Our target is human C2 domain-containing protein 3 (C2CD3): SSGLLDVGLRYRRSPRTAEGVLAARTVSISVQIIRACGLQAAAKALAEREPALQFSATVGVNASVTTHLSFLPQGEQRRTHPVACSFCPEFSHHVEFTCNLVTQHCSGEACFLAELLEFAEVIFAVYHENTKSASDIISIESCKEYLLGVVKVPTKELLIKRSGITGWY

We start from this antibody Fv, numbered sequentially along each chain: VH: QVQLVQPGAEVKKPGTSVKLSCKASGYTFTDYYMHWVRQAPGQGLEWIGEINPSGGWTNYNQKFQGRATLTVDKSTSTAYMELSSLRSEDTAVYYCARVPYGQSTFGAFDIWGQGTLLTVSS VL: DIVMTQSPDSLAMSLGERVTLNCKASQSVSSYVSWYQQKPGQSPKLLIYYASNRATGVPDRFSGSGSATDFTLTISSVQAEDVADYHCQQRSNWPYTFGQGTKLEIK

The two are predicted to dock like this:
């Protein structure tokens, strides 16, 4: 894909409180999915690849974005609302993942979240949502979303930058 | 064109270890999680664990914690599963299977190896 | 662990009949369910992902539905080549678990 995605990532420890020993053992990873742009080429490629889809690549896509942290199970991924008919959708979507500061390694050894973040990624997948497959139309199209592109943002910079990571990817 | 190639069979004695291989080709190895699944004769499928080849991060089914070790060799696009302290109950077909990162929201095991039959007997 | 329970355990169908296979999760898995076909002596092959999306190259007669805890795989008109074991799987949370399988035969 040739598009860009405007995102922000932040990392925040839970504050200490009177109950705070357990709260001090978690962090929040905040992910903002602000907007995308330049989806024209991806839309054109999709229209060529899936002619039965019957949408005009010149009007726009019904874009949505999923967010996945590479060290969390698939069920923890999150999705934006779709933004209809756009090549430059504005999502203004915010999601928080609460993670334990200390977690269990695959060998049974404890490890710190910082060790995971050194090699981890936030994976954003941008989809076109096919509303026609969910409509009353006599379409036998089985897929309700089509991948437009993937953005991978390494999390290691969160260990260094106190204000987080933001920008176009 | 996209494929995962595994050796056909391995025979081991109880108490020993085995290291099974899974050679990937036809795609960018580090864009996919690699998973391992086994199937004892006449039984269902059982998930063993997963590895992220990009960073080497792993996660295991608790049942195999401490016995299974997943690794990759990025230079040869090969994933490995080592299983120690073998028992007769470990006799099964062991599959590798991939899941794409970019389709991970909706993805599943889209390509499987043909499996390695591990027989553990004295 | 999330338990995936398939029903029936086995069935025999005539060619052209409609088949419905069920898979029930012990807790909500949202729509993170996939279905696999495994022919005798072969590795599993992906049929359905995210509860209802057909994988590339899978015939239109296969369809999936459901959410939360109850999922179905439907074969609208059974063919001879559909003789196989069918497995459902959840990928909502670790460990990722499969149902015990349903064996489909042609009578």
């Amino acid at each position: 894909s040739s598009g860009l995605l405007d995102v922000g990532l932040r990392y925040r420890r839970s504050p200490r409180t009177a109950e705070g020993v357990l709260a001090a053992r978690t962090v929040s990873i905040s992910v903002q999915i602000i907007r995308a742009c330049g989806l024209q080429a991806a839309a054109k490629a999709l229209a060529e690849r899936e002619p039965a889809l019957q949408f005009s690549a010149t009007v726009g896509v019904n874009a949505s974005v999923t967010t996945h942290l590479s060290f969390l199970p698939q069920g923890e991924q999150r999705r934006t609302h779709p933004v209809a008919c756009s090549f430059c959708p504005e999502f203004s979507h915010h999601v928080e993942f609460t993670c334990n500061l200390v977690t269990q390694h695959c060998s049974g050894e404890a490890c710190f979240l910082a060790e995971l973040l050194e090699f981890a990624e936030v994976i954003f997948a941008v989809y076109h949502e096919n509303t026609k497959s969910a409509s009353d139309i006599i379409s036998i199209e089985s897929c309700k979303e089509y991948l437009l592109g993937v953005v991978k943002v390494p999390t290691k910079e969160l260990l260094i930058k106190r204000s987080g990571i933001t920008g176009w990817y | 064109q996209v494929q995962l190639v595994q050796p056909g069979a391995e025979v081991k004695k109880p108490g020993t270890s085995v290291k099974l291989s899974c050679k990937a080709s036809g795609y960018t190895f580090t864009d996919y999680y690699m998973h391992w699944v086994r199937q004892a004769p006449g039984q269902g499928l059982e998930w063993i664990g997963e590895i992220n080849p990009s960073g080497g991060w792993t996660n295991y089914n608790q049942k195999f914690q401490g016995r299974a070790t997943l690794t990759v060799d990025k230079s040869t696009s090969t994933a490995y599963m080592e299983l120690s302290s073998l028992r007769s109950e470990d006799t099964a077909v062991y599959y590798c299977a991939r899941v794409p990162y970019g389709q991970s929201t909706f993805g599943a095991f889209d390509i499987w190896g043909q499996g390695t039959l591990l027989t553990v007997s004295s | 662990d999330i338990v995936m329970t398939q029903s029936p355990d086995s069935l025999a169908m005539s060619l052209g009949e409609r088949v419905t296979l069920n898979c029930k999760a012990s807790q909500s898995v949202s729509s993170y369910v996939s279905w696999y076909q495994q022919k005798p002596g072969q590795s599993p092959k992906l049929l359905i992902y995210y509860a209802s999306n057909r994988a590339t190259g899978v015939p239109d007669r296969f369809s999936g539905s459901g959410s939360a805890t109850d999922f179905t795989l439907t074969i609208s008109s059974v063919q001879a080549e559909d003789v196989a074991d069918y497995h459902c799987q959840q990928r909502s949370n670790w460990p990722y678990t499969f149902g015990q399988g349903t064996k489909l035969e042609i009578k």

Every structure and binding outcome here is a prediction, with no experiment behind it.

## Mutant 1: VL 94

Next to the starting design, VL W94L is predicted to bind equally poorly. We trade a CDR-L3 tryptophan for a smaller leucine, but neither version settles into a reliable pose, so we have no contacts to compare. The start remains the current lead.

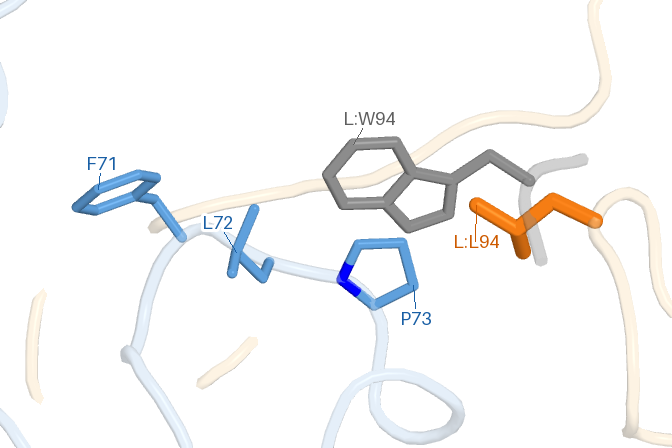
VL W94L near target F71, L72 and P73, with the old side chain gray, the new one orange and target residues blue. Throughout, dashed lines are the polar contacts of just the one model drawn; some don't hold up in repeat predictions, and the text doesn't count them.

## Mutant 2: VH 103 and 104, VL 91

Now take VH Q103F, VH S104R and VL R91Y; the computed verdict is strongly beneficial. A credible pose appears. In CDR-H3, VH F103 lies against target T66, R79, Y127, E129 and E145, while VH R104 forms a salt bridge with E145. Both also hydrogen-bond to that glutamate through their backbones. VL Y91 makes no consistent contact.

An aromatic ring beside a positive charge plausibly suits this partly acidic patch, though we cannot separate the three substitutions. All go forward in the current lead.

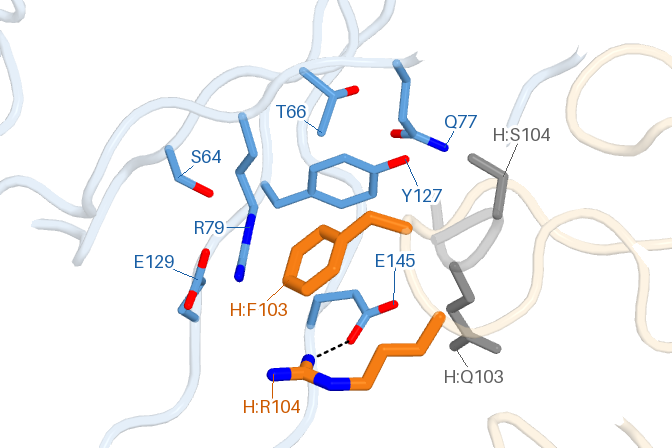
VH Q103F and S104R near target T66, R79, Y127, E129 and E145, with the old binder laid onto the new pose.

## Mutant 3: VL 53

The predicted effect of VL N53Y is reduced target engagement. Where the CDR-L2 asparagine has no lasting contact, tyrosine rests on target I140 and E141 and hydrogen-bonds to the I140 backbone. Elsewhere, new hydrogen bonds form, but VH W57 loses its bond to target S70 and VL W94 leaves target F71. Those losses may outweigh the gains, and we keep asparagine.

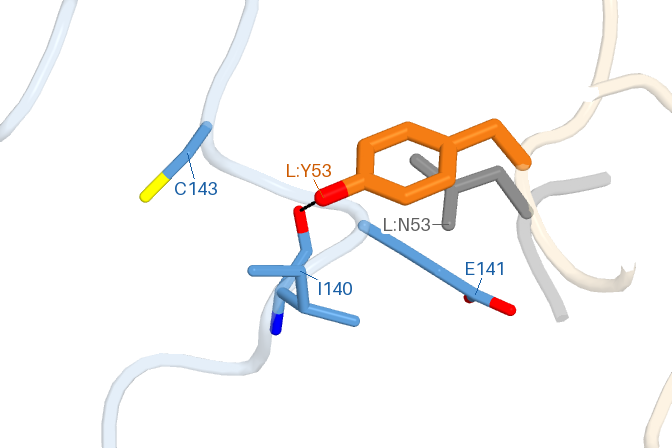
VL N53Y beside target I140, E141 and C143.

## Mutant 4: VH 103

The short version for VH F103Y: no expected change in binding. The ring keeps the same neighbors, and the tyrosine adds a hydrogen bond to target E129. There seems to be room for a hydroxyl, but its bond may only repay the cost of shedding water. The current lead stands.

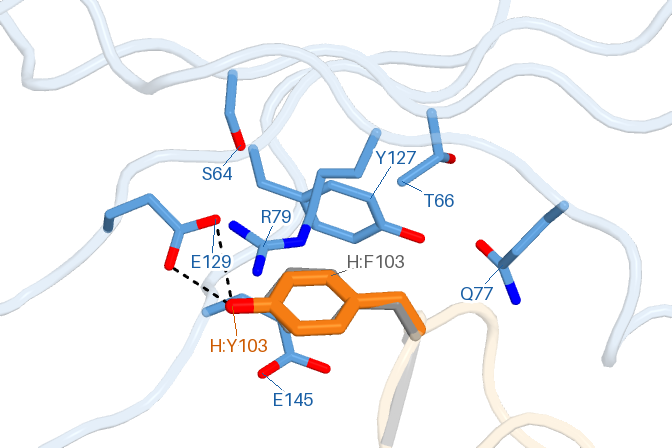
VH F103Y among target T66, R79, Y127, E129 and E145.

## Mutant 5: VH 33 and 104

After VH Y33N and R104Y, the binder is predicted to hold on far more loosely than the current lead. We remove a CDR-H1 ring that leans on target Q74, along with the charge that pairs with target E145, and no dependable pose survives. Either loss could be responsible, so we keep neither substitution.

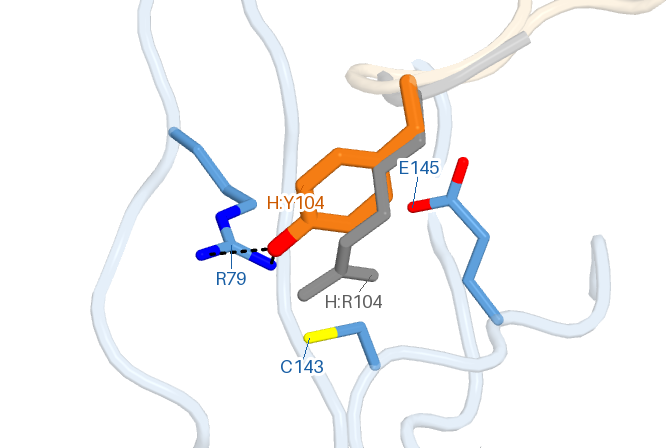
VH R104Y with target R79, C143 and E145.

## Mutant 6: VH 103 and 105

With VH F103Y and T105L, we have a predicted hit comparable to the current lead. VH Y103 gives up target E129, and its backbone hydrogen bonding moves from target E145 to Q74, Q77 and Y127. At VH 105, threonine grazes target E145, while leucine finds no regular partner. Hydrogen bonds come and go in other loops, perhaps balancing out, and the current lead stays.

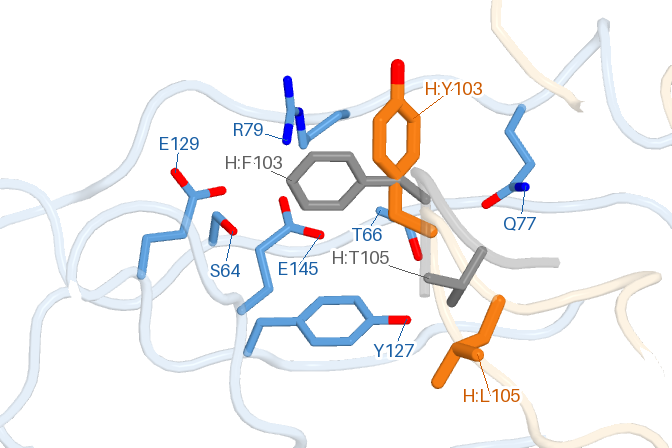
VH F103Y and T105L near target T66, Q77, R79, Y127 and E145.

## Mutant 7: VH 105

Next to the current lead, VH T105L alone is predicted to bind better. Notice that leucine, like threonine, only brushes target E145. The differences lie nearby: VH Y101 now meets target K152, and VH F103 gains packing and a backbone hydrogen bond with target Q77 while losing E129.

Replacing a beta-branched residue may let CDR-H3 sit differently, although the previous mutant shows no such benefit alongside VH Y103. Leucine joins the current lead.

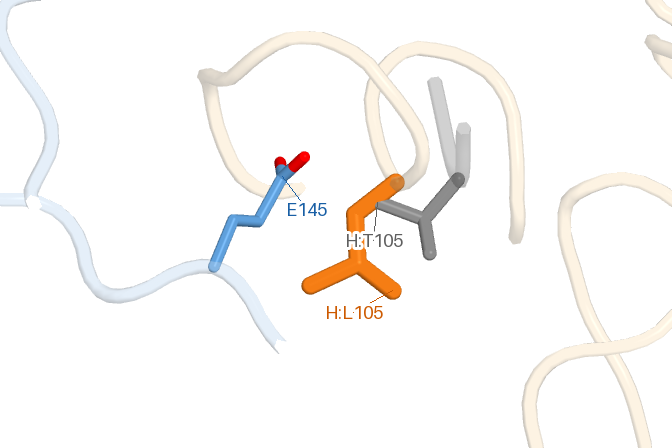
VH T105L beside target E145.

## Mutant 8: VH 106, VL 52, 56 and 94

We combine VH F106T with VL S52N, T56E and W94L; the computed verdict is strongly detrimental. The pose shifts. VL W94 spans target F71, L72, P73 and C106, whereas leucine reaches only P73. VH T106 gains a hydrogen bond to target Q77 but loses the phenylalanine's contact with H68.

VL E56 pairs with target K144, yet also approaches the like charge of target E50. VL 52 just skims target I140 either way. Losing two broad rings is a plausible cause, though not an isolated one, and nothing goes forward.

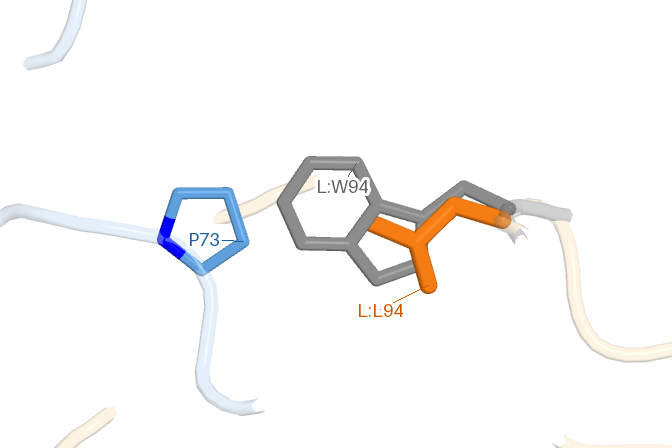
VL W94L near target P73, with the old binder laid onto the new pose.

## Mutant 9: VH 52 and 106, VL 49 and 94

The modelled effect of VH N52Q and F106H with VL Y49E and W94H is sharply reduced engagement. We no longer have a trustworthy pose. In the current lead, VH N52 and framework residue VL Y49 hardly reach the target, while VH F106 and VL W94 make substantial contact. Histidine, smaller and more polar, may be a poor substitute for those rings, but four simultaneous substitutions leave that uncertain. We drop them all.

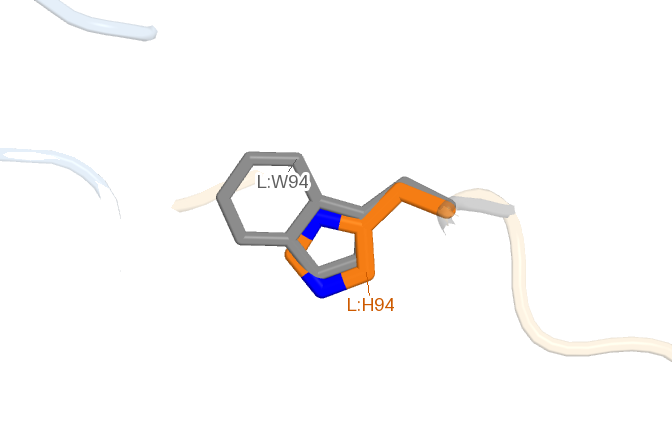
VL W94H, with the old binder laid onto the new pose and no target residue close enough to draw.

## Mutant 10: VH 50, 59 and 103, VL 50 and 92

The short version for VH E50Q, N59K and F103Y with VL Y50G and S92Y: slightly better predicted binding. VL Y92 keeps the serine's backbone-to-backbone hydrogen bond with target G75 and adds packing there; glycine leaves its backbone accessible to a ring. VH Y103 retains most of the phenylalanine's contacts.

VH 50 still grazes target Q74, VH 59 loses a faint contact with target S70, and VL 50 stays disengaged. Elsewhere, VH Y33, G102 and L105 gain hydrogen bonds to target H68, T66 and E145, respectively, while VH W57 leaves target S70. We cannot assign the small gain to one substitution, and all five enter the current lead.

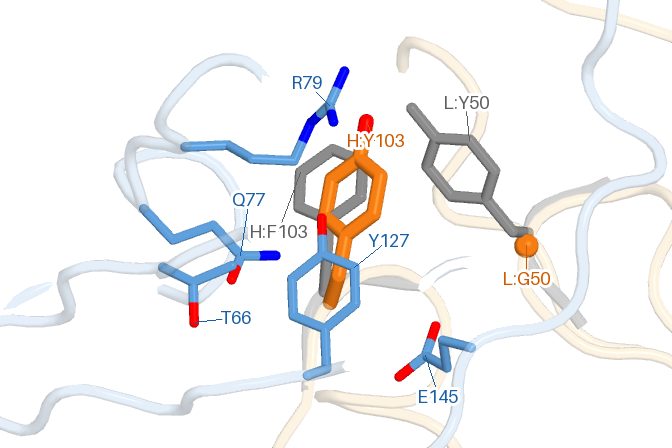
VH F103Y and VL Y50G with target T66, Q77, R79, Y127 and E145.

## Mutant 11: VH 57, VL 53 and 92

After VH W57Y with VL N53Y and Y92N, the binder is expected to hold on about as tightly as the current lead. VH Y57 keeps target F71 and adds S70. VL 53 exchanges its hydrogen bond to the target C143 backbone for packing against I140 and C143. VL N92 loses the packing at target G75 but preserves the backbone bond, which needs no ring. These trades appear to cancel, and we adopt none.

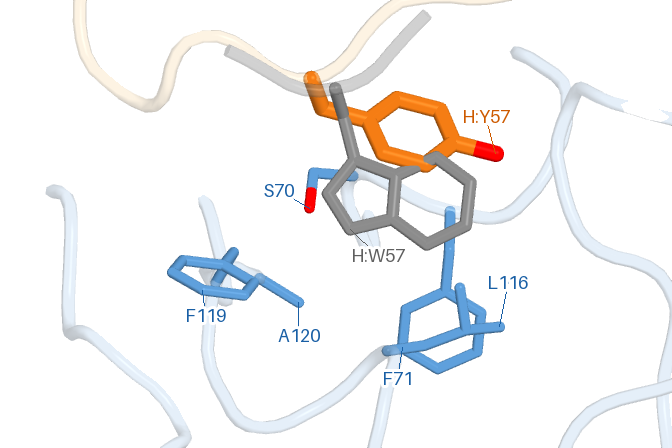
VH W57Y near target S70, F71 and F119.

## Mutant 12: VH 57, VL 53 and 92 again

With VH W57Y and VL N53Y joined by VL Y92H, the predicted hit is again comparable to the current lead. Both new tyrosines make the contacts we just saw, and VL H92 preserves packing as well as the backbone bond at target G75. Since histidine and asparagine fare alike here, that packing seems to count for little. The current lead is unchanged.

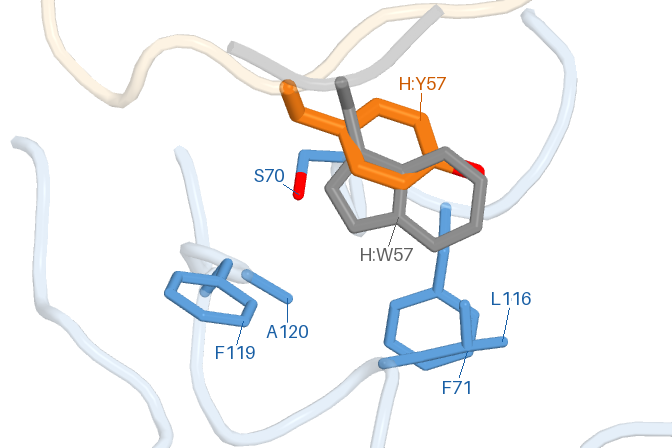
VH W57Y with target S70, F71, L116, F119 and A120.

## Mutant 13: VH 33, VL 53

Next to the current lead, VH Y33W with VL N53Y is predicted to bind worse. Tryptophan lacks the tyrosine hydroxyl, and it rests against target S70 without the hydrogen bond to H68. VL Y53 bonds to the backbone of target S142 instead of C143, and touches S142 and K144.

CDR-H3 also loses polar contacts, including the salt bridge from VH R104 to target E129. Because VL N53Y is unfavorable alone in mutant 3, we cannot simply blame tryptophan. Both are set aside.

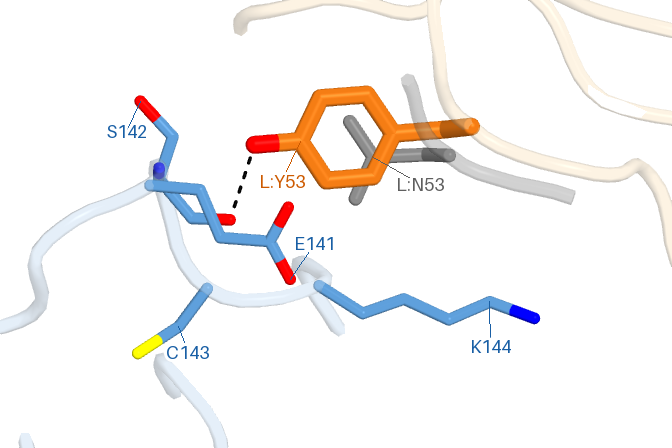
VL N53Y beside target E141, S142, C143 and K144.

## Mutant 14: VH 50, VL 53 and 92

Take VH Q50I with VL N53Y and Y92H; the computed verdict is heavily detrimental. Isoleucine, like glutamine, scarcely reaches target Q74. Yet VL H92 now lacks the backbone bond to target G75, VL Y53 trades the C143 bond for contact with I140, VH Y33 switches from target H68 to E121, and VH Y101 leaves target I123 and K152.

Both VL substitutions are tolerated in mutant 12, so isoleucine may be disturbing the loops. That mutant also carries VH W57Y, however, so the comparison is imperfect. We keep the current lead.

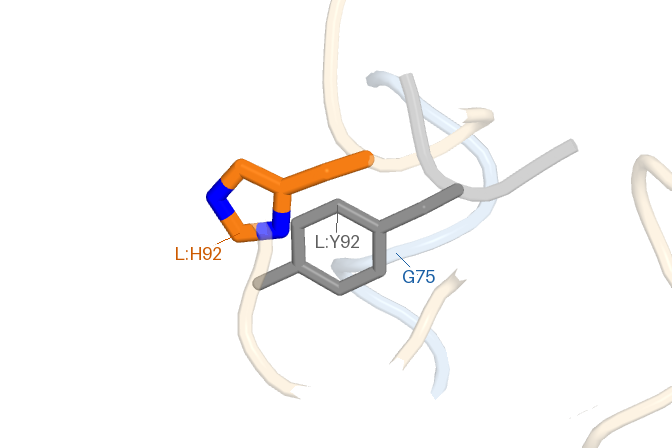
VL Y92H beside target G75.

## What this target wants

Our best design is mutant 10, predicted to bind far better than the start. It carries VH E50Q, N59K, Q103Y, S104R and T105L, with VL Y50G, R91Y and S92Y.

Here is its sequence: VH: QVQLVQPGAEVKKPGTSVKLSCKASGYTFTDYYMHWVRQAPGQGLEWIGQINPSGGWTKYNQKFQGRATLTVDKSTSTAYMELSSLRSEDTAVYYCARVPYGYRLFGAFDIWGQGTLLTVSS VL: DIVMTQSPDSLAMSLGERVTLNCKASQSVSSYVSWYQQKPGQSPKLLIYGASNRATGVPDRFSGSGSATDFTLTISSVQAEDVADYHCQQYYNWPYTFGQGTKLEIK

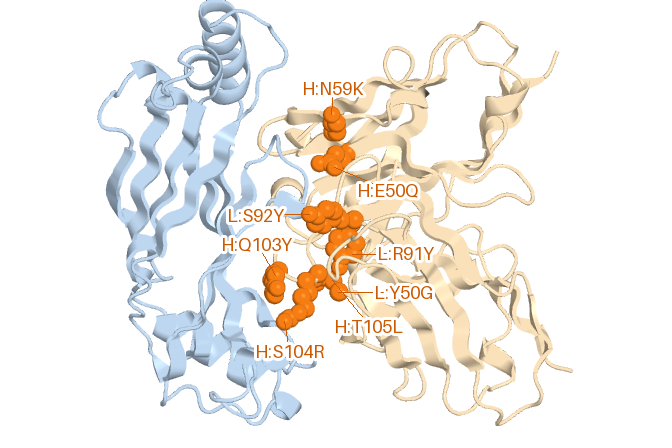
The whole final complex, with the target pale blue, the binder pale orange and side chains that differ from the start as orange spheres.

The predictions favor an interface centered on CDR-H3. That means phenylalanine or tyrosine at VH 103 against target T66, R79 and Y127, arginine at VH 104 near target E129 and E145, and backbone hydrogen bonds to E145. Leucine at VH 105 appears to help indirectly.

Around that center, the favored design sets aromatic rings against the target: VH Y101 on I123, V150 and K152, VH F106 on H68 and Q74, and VL W94 on F71, L72 and P73. VH Y33 hydrogen-bonds to target H68, while VL 92 seems to accept several side chains provided its backbone bond to target G75 survives.

The predictions argue against smaller or more polar residues at VH 106 and VL 94, replacing VH Y33 or R104, and isoleucine at VH 50, although these warnings all come from combined substitutions. And VL N53Y never appears in an improved mutant despite its added packing, so judge each new contact by what happens across the rest of the interface.